Shaping a nanobody against an IrrE N-terminal-like domain

The surface this nanobody covers is a patch of strands and loops, where aromatic and aliphatic side chains lie among a few polar and charged ones. It belongs to an IrrE N-terminal-like domain-containing protein from Bacillales. All structures and effects on binding here are computed, not measured.

Target sequence: MTFVYTHLEDYIRDLYTSIGVTKPEQLDPRIIAPKLGFTVVYLPFDSVSYDNIIYIDSRLPEEEQWQEFCHELGHAISHSGNQAKTHILFREYQEWKANNFAFQACVPTFMLNQIQLPINEERAIDKIQLLFNVDYDFAKKRLNHYLNNHFFDGYNLPERSNYIGLR

Starting nanobody: QVQLVESGGGLVQAGGSLRLSCAASGYTSSILLIGWFRQAPGKEREGVAAMLNSNGTTLYADSVKGRFTISRDKGKNTVYLQMDSLKPEDTATYYCAALVLVSDDGIGFQWGQGTQVTVSS

Numbering is sequential along each chain, with no antibody scheme. Changes are always in the binder, and the residues they touch are the target's. Each round modifies the current lead, the best design so far.

Problem 1. In CDR2, S54 rests against target Y50, while V102 in CDR3 has no regular partner. Is S54G with V102T a gain-of-affinity pair?

Solution. Yes, predicted affinity improves, and this becomes the current lead. G54 only grazes Y50, T102 stays free, and binder F37 loses target F45. These contacts do not explain the gain.

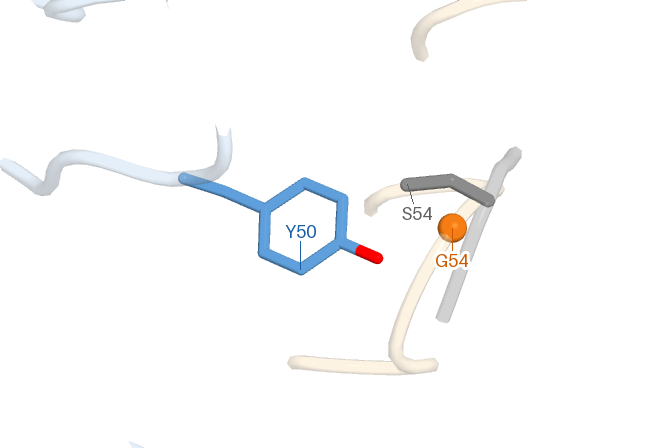
S54G beside target Y50, with the old side chain gray, the new residue orange and the target blue. Throughout, dashed lines are the polar contacts of just the one model drawn; the description keeps to bonds found in a majority of the models.

Problem 2. L52 in CDR2 lies against target Y50 and Y55. In CDR3, T102 is free and I107 brushes T39 and V41. Do L52F, T102I and I107V make a better or a worse binder?

Solution. A worse binder is predicted, so the lead stays. F52 adds V48 while binder L59 loses it, V107 skims only V41, and I102 remains free. The larger ring may displace its neighbour.

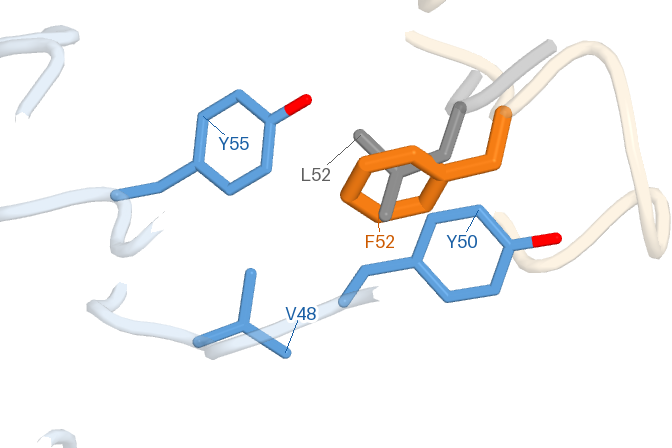
L52F among target V48, Y50 and Y55.

Problem 3. L32 in CDR1 meets target I53, L52 meets both tyrosines, and T102 has no partner. Do L32Y, L52R and T102I bring stronger binding?

Solution. No, modelled binding weakens greatly, and the lead stays. The variant cannot be placed reliably. Arginine may put a charge where the surface prefers hydrocarbon.

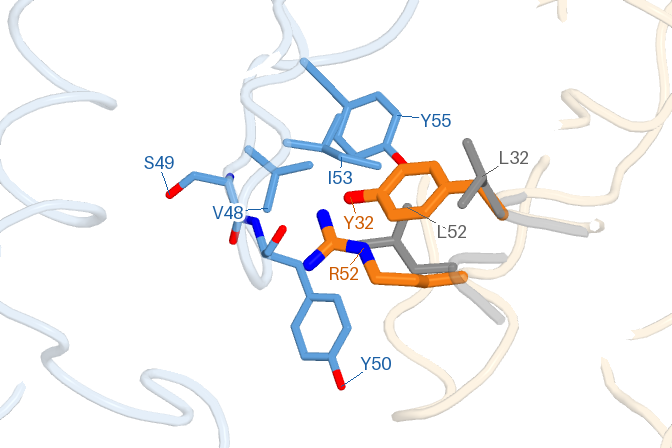
L32Y and L52R laid onto the earlier pose, near target V48, S49, Y50, I53 and Y55.

Problem 4. In CDR2, A50 and L59 share target F45, and L59 also reaches V48. Which tag fits A50L with L59V: better, worse or tie?

Solution. Worse by far in the prediction, so both are dropped. No dependable pose emerges. Perhaps L50 crowds F45 while the shorter V59 covers it poorly.

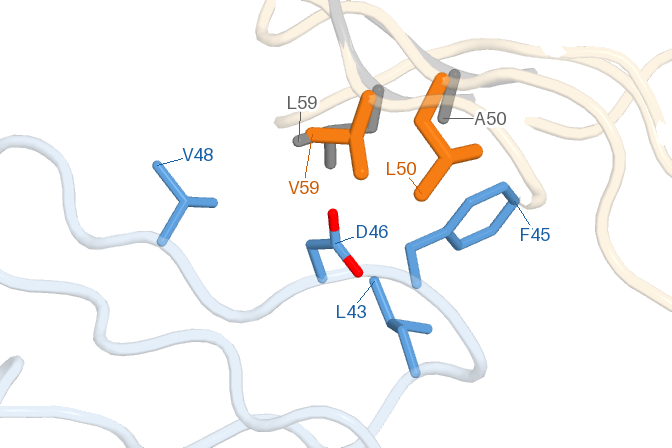
A50L and L59V near target L43, F45, D46 and V48.

Problem 5. Binder N53 in CDR2, and S103 and G106 in CDR3, make no lasting contact. How do N53W, S103G and G106D alter recognition?

Solution. Predicted recognition is about the same, and the lead stays. None of the new residues engages the target, which probably explains why such different chemistry is tolerated.

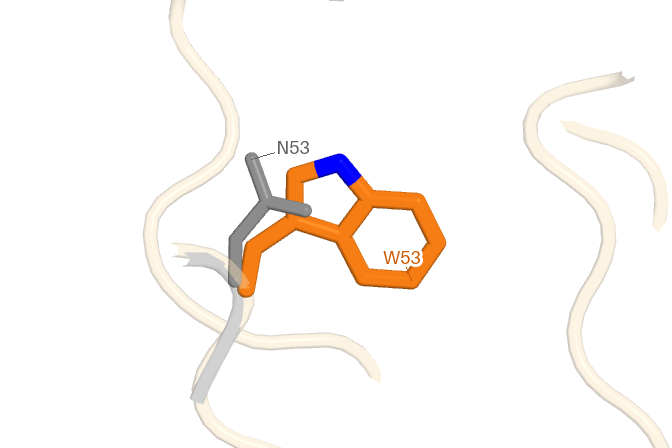
N53W, with no target residue near enough to draw.

Problem 6. A50, L52 and L59 together cover target F45, V48, Y50 and Y55. Do A50T, L52E and L59Y compromise binding?

Solution. Yes, computed binding is severely compromised, and the set is discarded. There is no trustworthy pose, but stripping water from glutamate to bury it against aromatic rings is plausibly costly.

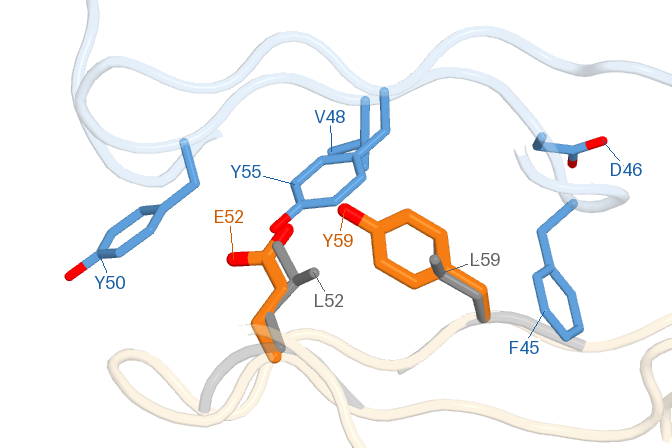
L52E and L59Y laid onto the earlier pose, near target F45, D46, V48, Y50 and Y55.

Problem 7. L32 touches target I53, A50 touches F45, and F109 in CDR3 covers L43. Do L32T, A50G and F109S gain affinity?

Solution. No, they reduce predicted affinity, and the lead stays. T32 keeps I53 and hydrogen-bonds to Y55, but G50 hardly reaches F45 and S109 leaves L43. The lost nonpolar contact may outweigh the new bond.

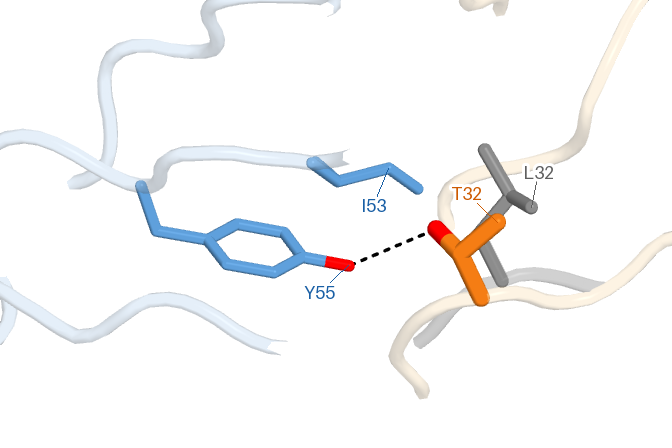
L32T beside target I53 and Y55.

Problem 8. L32 sits against target I53, N55 in CDR2 against Y50, and L59 against F45 and V48. Would you expect a better or a worse binder from L32R, N55L and L59E?

Solution. A far worse one is predicted, and it is set aside. Its placement is uncertain, though E59 would bring negative charge to a hydrophobic spot near target D46.

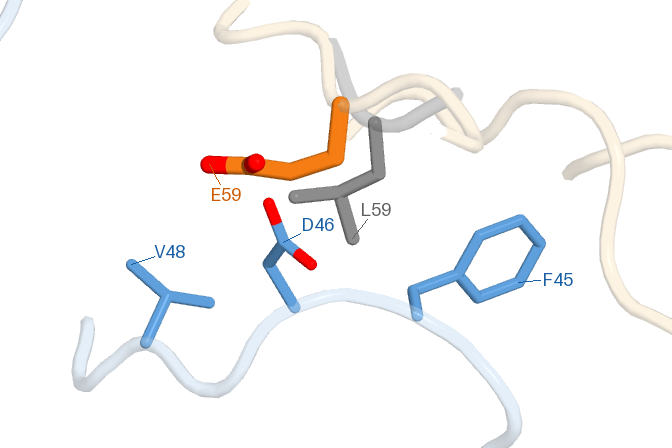
L59E near target F45, D46 and V48.

Problem 9. D105 in CDR3 has no stable partner, and F109 covers target L43. Do D105L and F109W bring stronger binding than the current lead's?

Solution. No, modelled binding roughly matches it, so neither is kept. W109 still covers L43, and L105 finds no partner. Either aromatic ring seems adequate at 109.

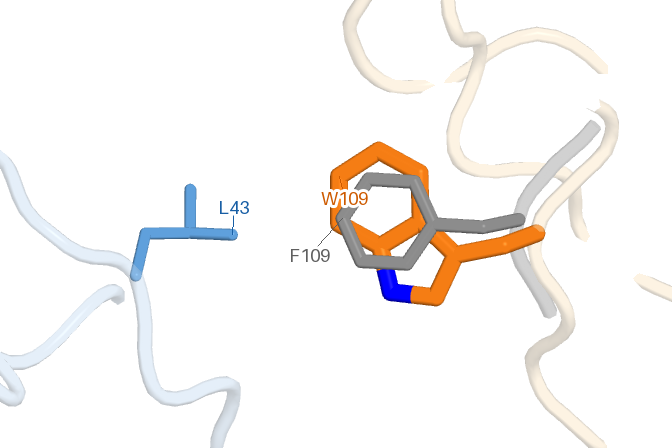
F109W beside target L43.

Problem 10. L32 contacts target I53, while L101 and D105 in CDR3 hold nothing consistently. How would you tag L32A, L101R and D105L: better, worse or tie?

Solution. Better, by prediction, and this becomes the current lead. A32 only brushes I53 and Y55. R101 forms a salt bridge with D51, hydrogen-bonds to N52 and lies along I53. L105 settles against P34, G37 and F38, with a backbone hydrogen bond to T39. Since L105 finds no partner in round 9, the smaller A32 or the anchoring R101 may let the loop sit differently.

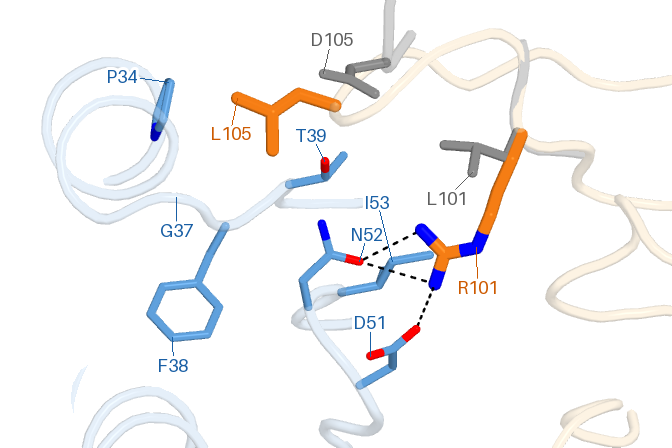
D105L and L101R, with the old binder laid onto the new pose, near target P34, G37, F38, T39, D51, N52 and I53.

Problem 11. G54 grazes target Y50, and I107 now rests on T39 and V41. How do G54A and I107V alter recognition?

Solution. Computed recognition is essentially unchanged, and the lead stays. A54 gains fuller contact with Y50 as binder L52 loses it, and V107 keeps only T39. Small gains and losses may cancel.

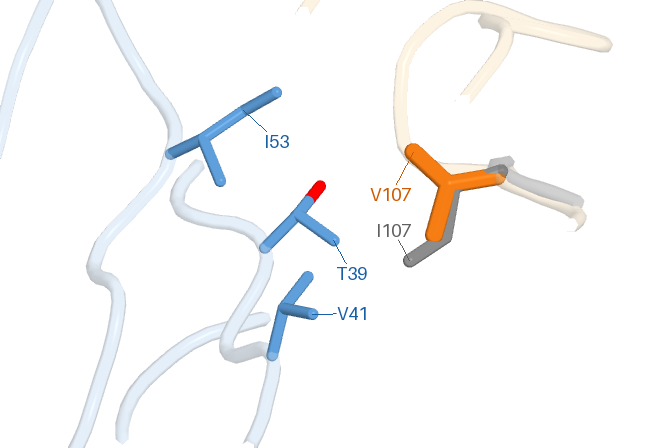
I107V near target T39, V41 and I53.

Problem 12. L33 in CDR1 touches target L43 and Y55, R101 engages D51, N52 and I53, and I107 covers T39 and V41. Do L33I, R101Y and I107T compromise binding?

Solution. Yes, predicted binding suffers, so they are dropped. I33 keeps both partners. Y101 retains I53 and hydrogen-bonds to D51 and N52, but cannot form a salt bridge. T107 makes only glancing contacts, and binder L105 loses P34 and G37. Losing charge pairing and nonpolar surface probably loosens CDR3.

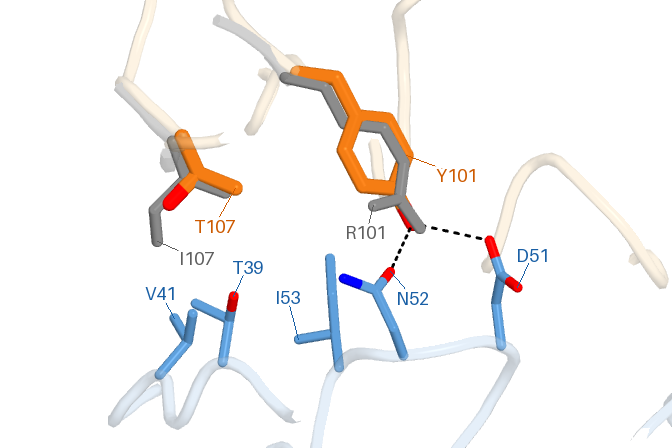
R101Y and I107T near target T39, V41, D51, N52 and I53.

Problem 13. L52 spans target V48, Y50 and Y55, R101 pairs with D51, and F109 covers L43. Do L52F, R101H and F109A raise affinity?

Solution. No, predicted affinity falls sharply, and the lead stays. F52 keeps the same partners, but H101 merely skims I53 and A109 loses L43. Giving up both CDR3 anchors is a likely cause.

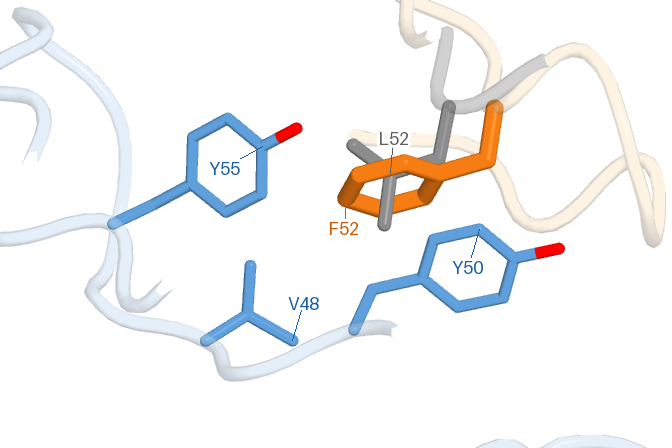
L52F beside target V48, Y50 and Y55.

Problem 14. L59 rests on target F45, and L99 in CDR3 on V41 and Y55. Do L59S and L99F make a better or a worse binder?

Solution. A worse one in the model, so neither is kept. S59 touches F45 and D46, hydrogen-bonding to the latter's backbone. F99 trades Y55 for L43, and binder L105 loses P34. Serine may bury too little surface, or the ring may shift CDR3.

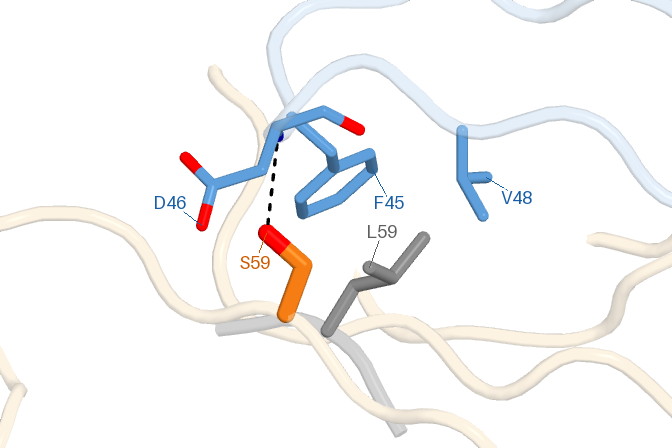
L59S near target F45, D46 and V48.

Problem 15. A32 brushes target I53 and Y55, L52 spans V48, Y50 and Y55, and I107 covers T39 and V41. Do A32Q, L52Y and I107T bring stronger binding?

Solution. No, computed binding is much weaker, and the lead stays. Q32 meets I53, Y52 keeps leucine's partners, and T107 touches only lightly. Binder R101 gains a hydrogen bond to T39 but loses its salt bridge, and binder D104 loses its backbone bond to target N52. Added bulk may push CDR3 out of position.

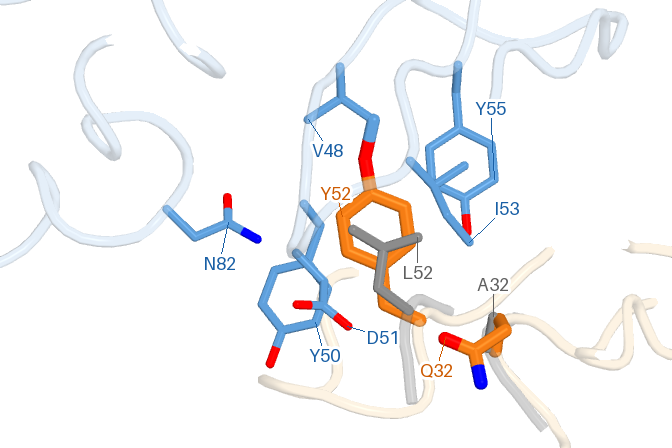
L52Y and A32Q near target V48, Y50, D51, I53, Y55 and N82.

The best design is the lead from round 10, carrying L32A, S54G, L101R, V102T and D105L. It is predicted to bind far better than the start, with moderate confidence in its interface.

Final nanobody: QVQLVESGGGLVQAGGSLRLSCAASGYTSSIALIGWFRQAPGKEREGVAAMLNGNGTTLYADSVKGRFTISRDKGKNTVYLQMDSLKPEDTATYYCAALVRTSDLGIGFQWGQGTQVTVSS

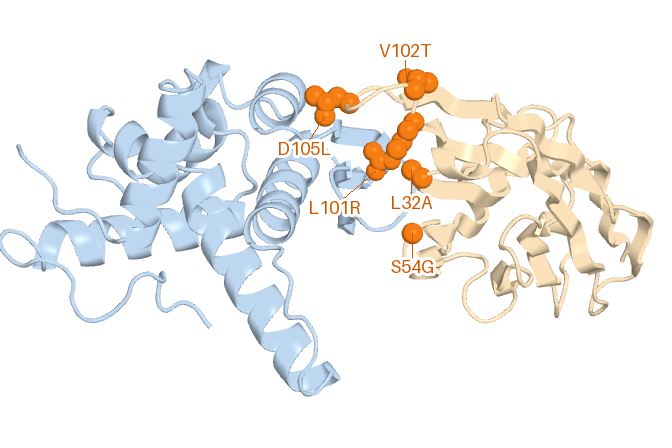
The final complex, with the target pale blue, the binder pale orange and side chains that differ from the start as orange spheres.

The predictions favor a hydrophobic centre with a charge pair at its edge, although no round isolates a single change. Binder L33, L52 and L99 cover the target's strands around Y55, a small A50 and nonpolar L59 meet F45, and an aromatic ring at 109 covers L43. In CDR3, the models also favor arginine at 101 facing D51, leucine at 105 beside P34, and isoleucine or valine at 107 over T39. Small residues suit binder positions 32 and 54.

They disfavor designs with charged or aromatic replacements for L52, replacements for A50 or L59, threonine at 107, a small residue at 109, or no salt bridge from R101.